Side-chain swaps in a nanobody directed at a glyoxalase

The target is a glyoxalase from Bacillales, possibly a single domain of the full protein. The site addressed here comprises two helical stretches and the loops beside them, and the binder is a nanobody (VHH).

Target sequence: MELKHINLTVDNIGETREFLQTYFDFTLKTEAGKNPEVLLGKDGFILTLMQGKDVSYPKTFHIGFPQKSKEDVDNIHTSLKVAGYKVPDPKVTPHGYTFYIKAPGNFMIEVLAFI

Starting nanobody sequence: QVQLVESGGGLVQPGGSLRLSCAASGFEFKYKSMNWVRQPPGKGLEWVSGIGPDSGRKTYADSVEGRFTIIRDNDKKMVYLQMTSLKTEDTAVYYCAKDIRFIGKKWYINGRKVSEGQGTQVTVSS

Computed backbone of the complex, before any changes:
């Protein structure tokens, strides 16, 4: 049994989809403007974005994107930083070398390399 | 049919000023980070400045901070680069770009190399 699908409710489907396509390698499978929109990640993971209003998440809720190396984490961090997103510097934690960013859909994303 | 059209380059003396313009069409402008990149003679691409979606945060390369200002106008779908205190080292072709990525020590624009526009030449020379 594999976890292969998550739905995230957001109040800004289009902005959240564009962000995920640009920085996290998702591809849009539905037509733009649908509710929900269906995104495919690497290895066929299915992410759906569903329209909500005034959406927020618990403080510790996040989704993770493990990277192969510290350099890959740093490269993604650089891409987001120059794009004007608020991205704390990566740091070593018990989980690895990691940073967090809040996506336009108000959920947190963790980018990490296991150590 | 994404289009980015740069203009406003020219020849200026050291210490001079220029304002570059970029007209954008064919995409959801307000959802995109907008950037200026440049290519000095005989060198690779160099990121200059960025501005986040919806008139968000402005970012600058260390070499231009304090001298250059990036501005966006979402209603007109325009990005500007106000350049002051120009140096000979600023001589380059300047390109406007939406959403860029740093991968393997190289800059990518929309998964492609910088070539969506013709760029605008800035020459700083006595």
């Amino acid at each position: 049994m594999e976890l292969k699908h998550i739905n995230l409710t957001v109040d800004n489907i289009g902005e959240t989809r564009e962000f995920l396509q640009t920085y996290f390698d998702f591809t849009l499978k539905t037509e733009a403007g649908k509710n929900p929109e269906v995104l495919l990640g690497k290895d066929g993971f299915i992410l759906t974005l569903m329209q909500g209003k005034d959406v927020s998440y618990p403080k510790t809720f996040h989704i993770g994107f493990p990277q192969k190396s510290k350099e890959d984490v740093d490269n993604i961090h650089t891409s987001l930083k120059v794009a004007g997103y608020k991205v704390p510097d990566p740091k070593v934690t018990p989980h690895g070398y990691t940073f967090y960013i809040k996506a336009p859909g108000n959920f947190m994303i963790e980018v990490l390399a296991f150590i | 049919q994404v289009q980015l059209v740069e203009s406003g380059g020219g020849l200026v003396q050291p210490g001079g000023s220029l304002r570059l313009s970029c007209a954008a069409s064919g995409f959801e402008f307000k959802y995109k980070s907008m950037n200026w990149v440049r290519q000095p003679p005989g060198k690779g691409l160099e990121w200059v400045s960025g501005i986040g979606p919806d008139s968000g945060r402005k970012t600058y390369a260390d070499s231009v901070e304090g001298r250059f200002t990036i501005i966006r106008d979402n209603d007109k779908k325009m990005v500007y680069l106000q350049m002051t205190s120009l140096k000979t080292e600023d001589t380059a072709v300047y390109y406007c770009a939406k959403d860029i990525r740093f991968i393997g020590k190289k800059w990518y624009i929309n998964g492609r190399k910088v070539s969506e526009g013709q760029g605008t030449q800035v020459t700083v020379s006595s």

Residues are numbered sequentially along each chain, without an antibody scheme. One side of the site carries the acidic target residues E15, E18 and D25, along with T22 and Y23. The other runs along a helix through N75, T78, S79, V82 and A83 into a loop at G84, Y85 and K86. All structures, and all verdicts on whether a swap strengthens, weakens or maintains binding, come from computation and not from measurement. Each candidate carries swaps in the binder and is compared with the running best, initially the starting design.

The first candidate combines G50H and F102L and scores below the starting design. Where glycine only grazes target V82, histidine packs against V82 and A83 and hydrogen-bonds to the A83 backbone. Leucine retains the phenylalanine's contacts with target N75, T78 and S79. Although further contacts appear nearby, binder Y31, S33 and P53 each lose packing, which may outweigh the additions.

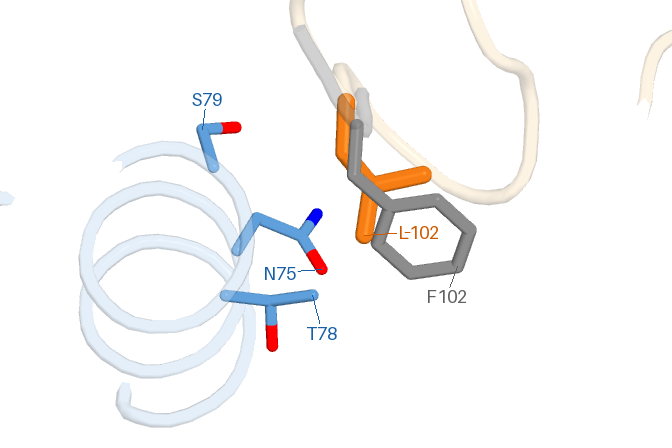
F102L beside target N75, T78 and S79, with the old side chain in gray, the new one in orange and target residues in blue. Each close-up shows one of several predicted models, with close polar atoms joined by dashes; the text goes by what most predictions agree on, which may be fewer bonds.

Pairing T59N with F102N gives a large predicted loss. Originally, T59 rests on target V82 and hydrogen-bonds to its backbone, while F102 lies against target N75 and T78. The variant cannot be placed reliably, so its contacts are unknown. Asparagine may be too polar for one or both of these packing roles.

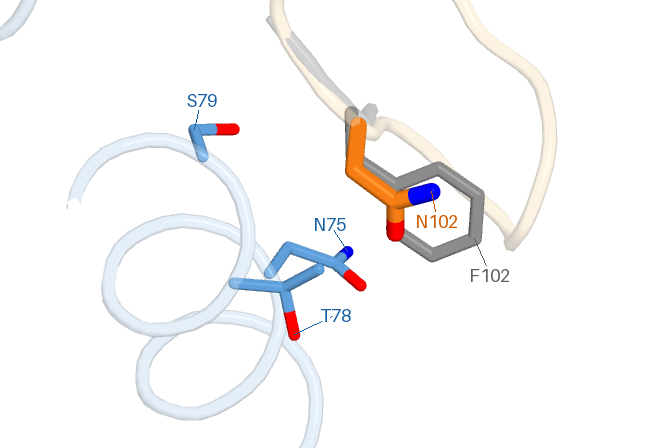
F102N with target N75, T78 and S79.

G52N, made alone, is predicted to be beneficial. Glycine makes little contact here, whereas asparagine hydrogen-bonds to the backbone of target A83 and packs against G84 and Y85. Backbone carbonyls at the end of a helix often lack partners, so a side-chain amide plausibly suits this spot. Binder P53 gives up its contact with target Y85, binder R57 gains a hydrogen bond to the G84 backbone, and binder D54 comes up against the similarly charged target E15. N52 is carried forward.

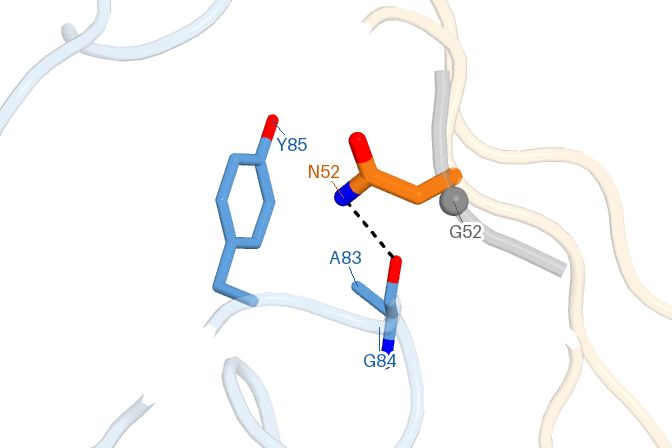
G52N with target A83, G84 and Y85.

With R57G, predicted affinity falls. The arginine packs against target G84 and K86 and bonds to the G84 backbone, while glycine scarcely reaches G84. Binder N52 also rearranges its hydrogen bonds and leaves target Y85. The arginine's hold on the loop seems to be worth more than relief from the positive charge of K86.

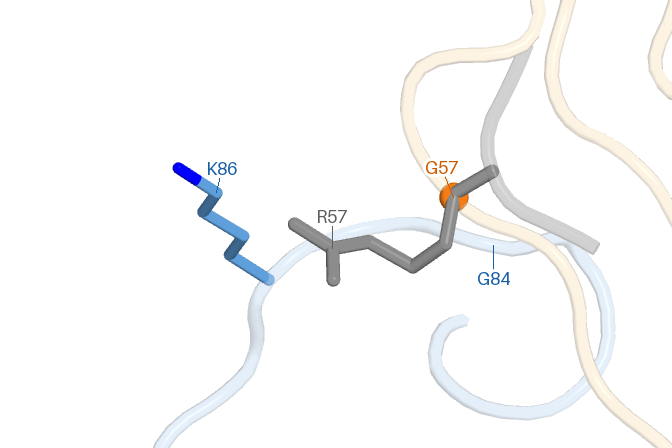
R57G with target G84 and K86.

The next candidate carries N52G and G104R, and the modelled interface deteriorates. The restored glycine forms a main-chain hydrogen bond with target A83 but lacks the asparagine's packing on G84 and Y85. Binder position 104 stays at the margin of target E71 and N75 with either residue, so undoing G52N is the likelier cause.

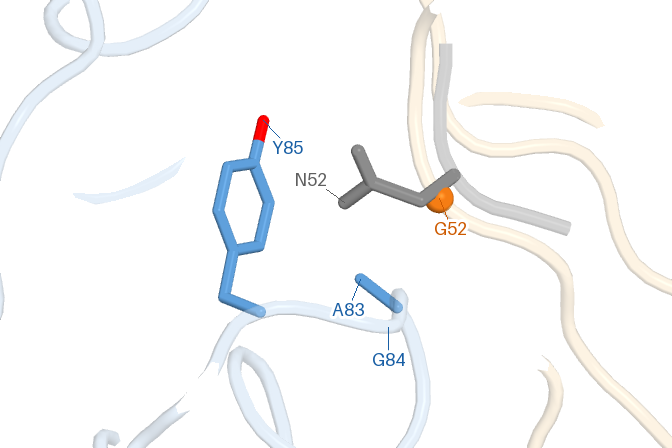
N52G with target A83, G84 and Y85.

Together, S33A, R57G and G104N score below the running best. Alanine sits against target A83 as serine does, and N104 is as peripheral as the glycine it replaces. G57 again forfeits the arginine's grip on target G84 and K86, which could suffice to explain the result, given its effect alone.

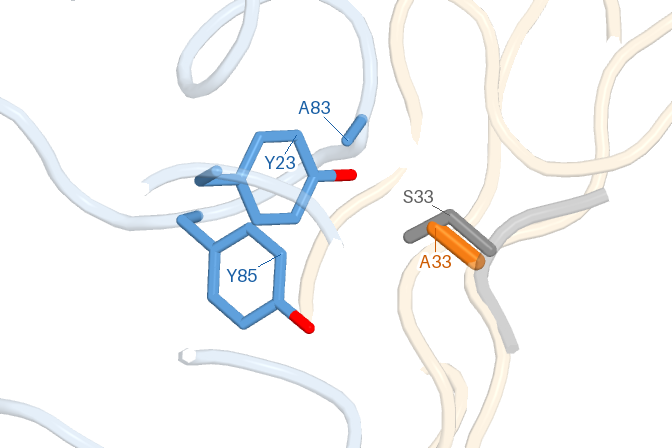
S33A with target Y23, A83 and Y85.

The combination of N52V, D54K and F102Y is predicted to be strongly deleterious. Valine preserves packing on target G84 and Y85 but cannot supply the side-chain hydrogen bond to A83. Lysine removes the like-charge pairing with target E15 and touches it without forming a salt bridge. Tyrosine keeps target T78 and S79 but loses N75, and binder S33 no longer packs on A83. The missing hydrogen bond is a reasonable suspect, though it is not isolated.

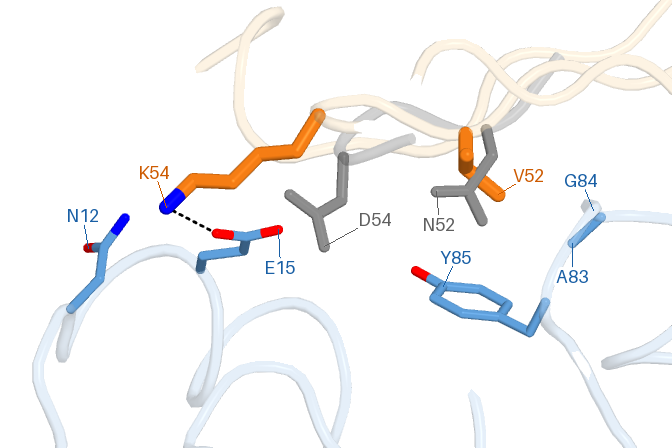
N52V and D54K with target N12, E15, A83, G84 and Y85.

D54R with F102Y yields a predicted gain. Arginine replaces an acid lying close to target E15 and forms a salt bridge with it, turning likely repulsion into attraction. Tyrosine makes the same contacts as phenylalanine with target N75, T78 and S79, while binder R57 loses its packing on target K86. The contacts point to the charge reversal, although the two swaps are not tested separately. Both enter the running best.

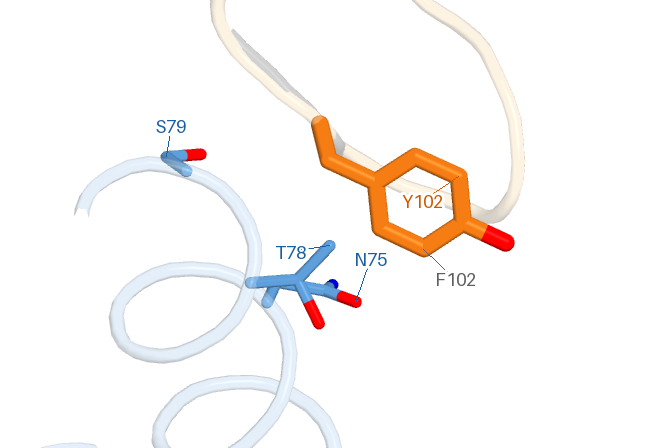
F102Y with target N75, T78 and S79.

Introducing Y31M and R101T brings a predicted loss. Methionine covers target G14 and E18 but misses E15, which the tyrosine ring also reaches. Arginine at 101 bonds to the backbone of target T22, lies against Y23 and forms a salt bridge with D25, whereas the short threonine merely brushes the surface. Both swaps thin the contact with the acidic side of the site, and either may be responsible.

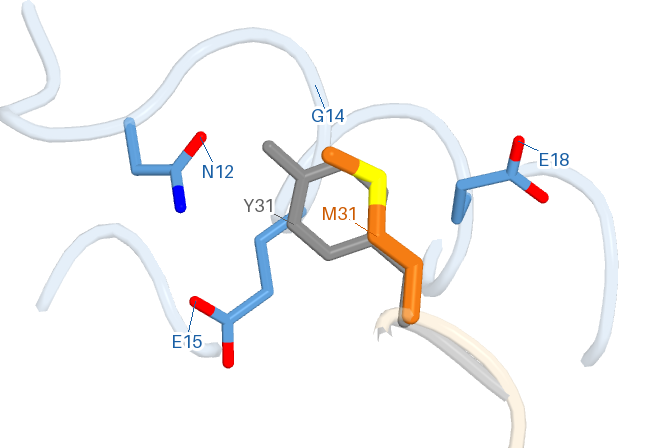
Y31M with target N12, G14, E15 and E18.

When K32H, I100L and Y102F are made together, the modelled interface improves. Histidine exchanges the lysine's salt bridge with target E18 for a hydrogen bond and packing against the same residue. Position 100 remains in marginal contact with target Y23 and S79, and the restored F102 keeps the tyrosine's contacts. Binder D99 loses a hydrogen bond to target T22. A closer fit of the histidine ring on E18 is a possible explanation, but credit cannot be divided, and all three swaps are carried forward.

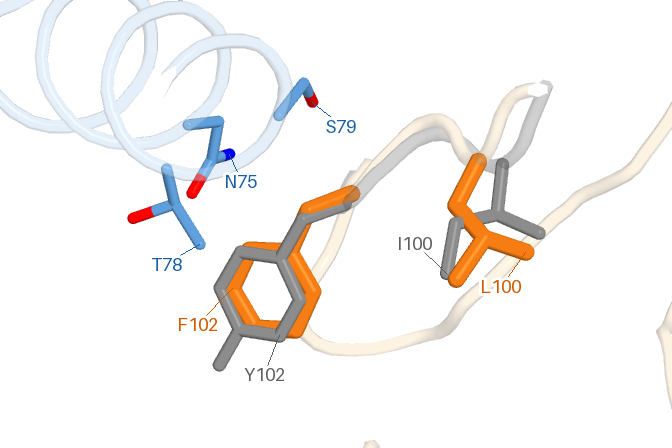
Y102F and I100L with target N75, T78 and S79.

A candidate bearing N52Y and R101M scores far below this new running best. Tyrosine still packs on target G84 and Y85, but bonds to A83 through its main chain instead of its side chain. Methionine lies against target Y23 and S79 without the arginine's bond to T22 or salt bridge to D25. Packing apparently cannot substitute for these polar side-chain interactions.

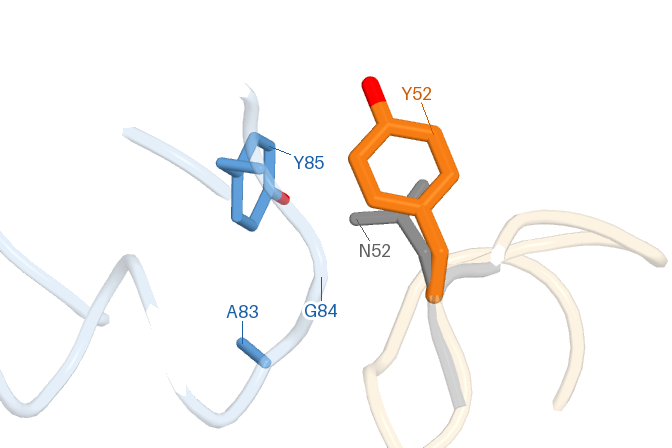
N52Y with target A83, G84 and Y85.

T59L and G104H are jointly predicted to be deleterious. Leucine maintains contact with target V82 but has no hydroxyl to bond to its backbone, and histidine, like glycine, hardly engages target N75. The lost hydrogen bond is the more evident cost.

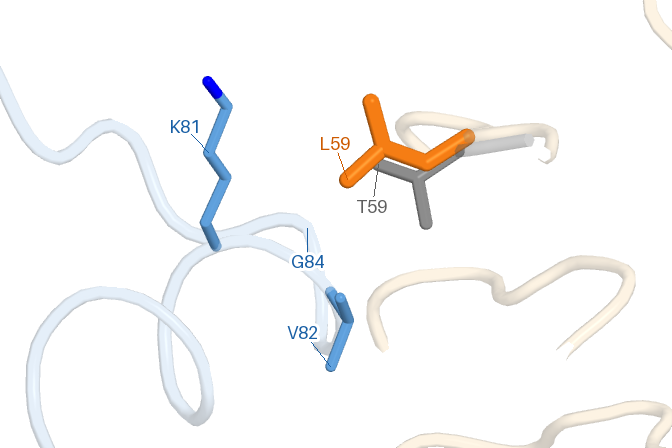
T59L with target K81, V82 and G84.

Predicted affinity falls with the single swap I51D. Neither residue does more than graze target A83, and binder S33 and R54 actually gain hydrogen bonds to the backbones of target A83 and P104, respectively. The contacts therefore do not explain the outcome. This isoleucine usually points into a nanobody's core, where a charge could disturb the support for the adjacent loop.

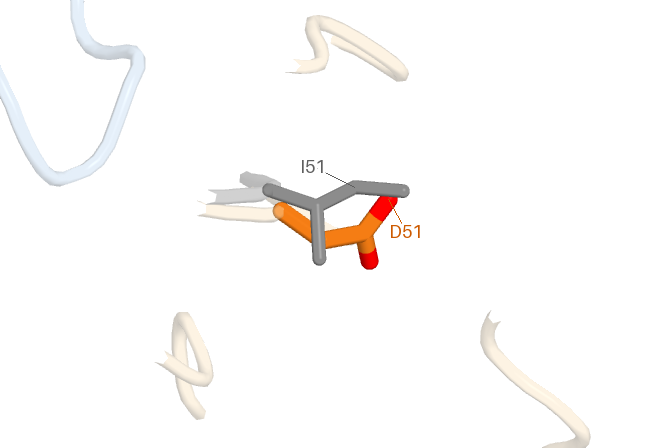
I51D, with no target residue near enough to be drawn.

Combining N35D, R54E and R57G produces a large predicted loss. In the running best, N35 is barely in reach of target V82, R54 pairs with target E15, and R57 rests on target G84. No dependable bound arrangement emerges for the variant. Placing an acid opposite E15 again, adding another nearby and removing both arginines plausibly makes the binder a poor match for this partly acidic site.

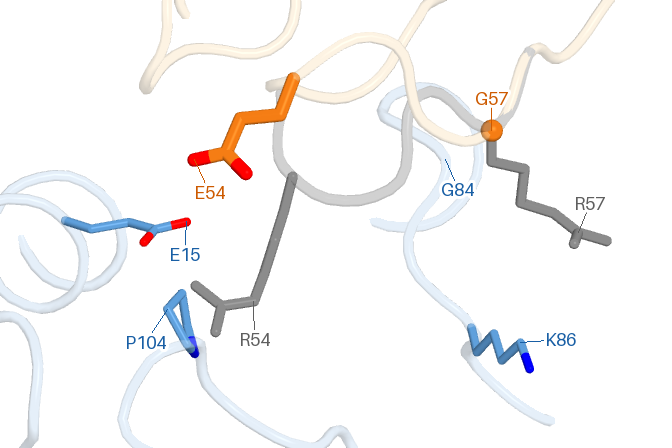
R54E and R57G laid onto the earlier design's pose, with target E15, G84, K86 and P104.

W107Y is predicted to be neutral, and the running best keeps its tryptophan. The larger ring packs on target T78 and V82, whereas tyrosine makes no persistent contact. Binder F102 picks up packing on target S79 and V82, which may compensate.

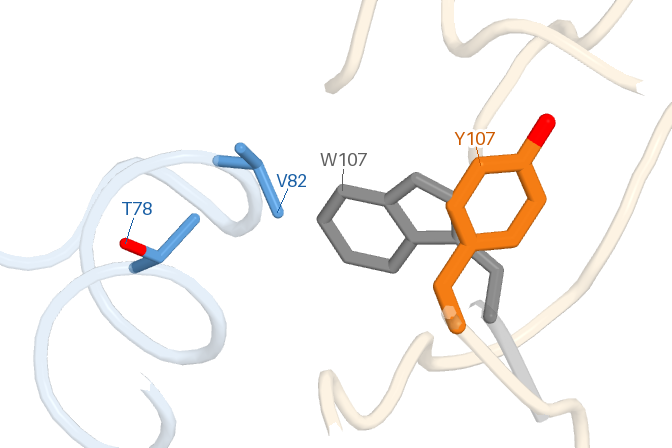
W107Y with target T78 and V82.

With Y31H and N52T, the modelled interface deteriorates sharply. Histidine retains packing on target G14, E15 and E18 and adds a hydrogen bond to E18. Threonine stays against target G84 and Y85, but only its main chain bonds to A83. The contact changes look modest for so large an effect, although the loss of the asparagine's side-chain bond is shared with the other candidates that replace N52.

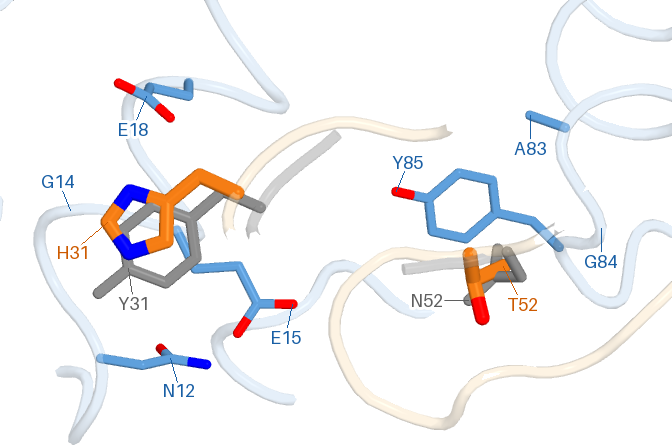
Y31H and N52T with target N12, G14, E15, E18, A83, G84 and Y85.

The pair T59S and D99T scores far below the running best. Serine preserves the hydrogen bond to the backbone of target V82 but, lacking threonine's methyl group, loses the packing. Position 99 contacts target T22 with either residue. The lost packing may contribute, as may a role of the aspartate within the binder that these contacts do not reveal.

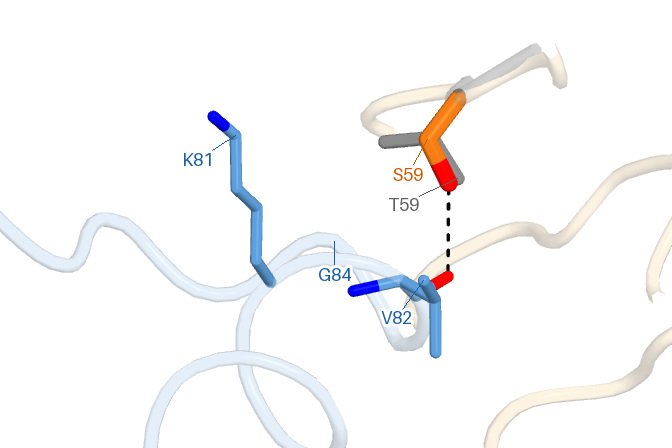
T59S with target K81, V82 and G84.

The best design overall carries K32H, G52N, D54R and I100L, with position 102 returned to phenylalanine. It scores far above the starting design, and its interface is predicted with confidence.

Final nanobody sequence: QVQLVESGGGLVQPGGSLRLSCAASGFEFKYHSMNWVRQPPGKGLEWVSGINPRSGRKTYADSVEGRFTIIRDNDKKMVYLQMTSLKTEDTAVYYCAKDLRFIGKKWYINGRKVSEGQGTQVTVSS

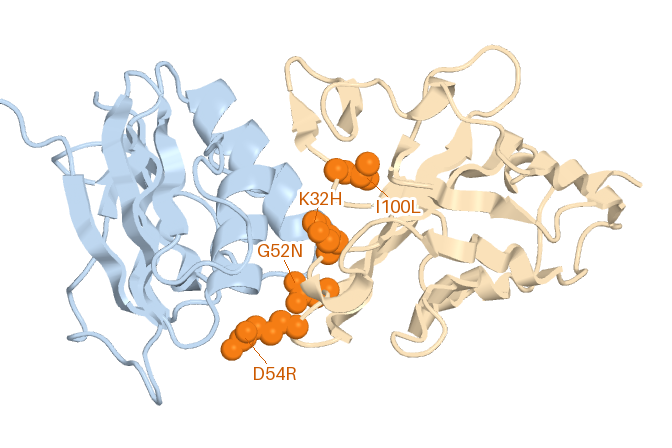
The final complex, with the target in pale blue, the binder in pale orange and the side chains that differ from the start as orange spheres.

The predictions favor a binder that both packs against and hydrogen-bonds to the end of the target helix, from V82 into the loop at Y85. Asparagine at binder position 52 has the clearest support, since it helps on its own and every candidate replacing it with glycine, valine, tyrosine or threonine scores lower, albeit alongside other swaps. Threonine at 59 offers both a hydroxyl and a methyl group to target V82, and arginine at 57 covers target G84. Binder S33 and W47 complete this patch. Further along the helix, an aromatic residue at 102 is favored against target N75 and T78, while 107 tolerates tyrosine in place of tryptophan.

On the acidic side, the predictions favor arginine at binder position 54 facing target E15, and arginine at 101 reaching target T22, Y23 and D25. Binder Y31 and H32 lay their rings against target E18. These preferences rest on combined swaps and are correspondingly less certain. The changes to avoid, by the same predictions, are an acid at binder position 51 or 54, glycine at 57, and replacements at 52, 59 or 101 that supply only packing or only polar bonding where the favored side chain supplies both.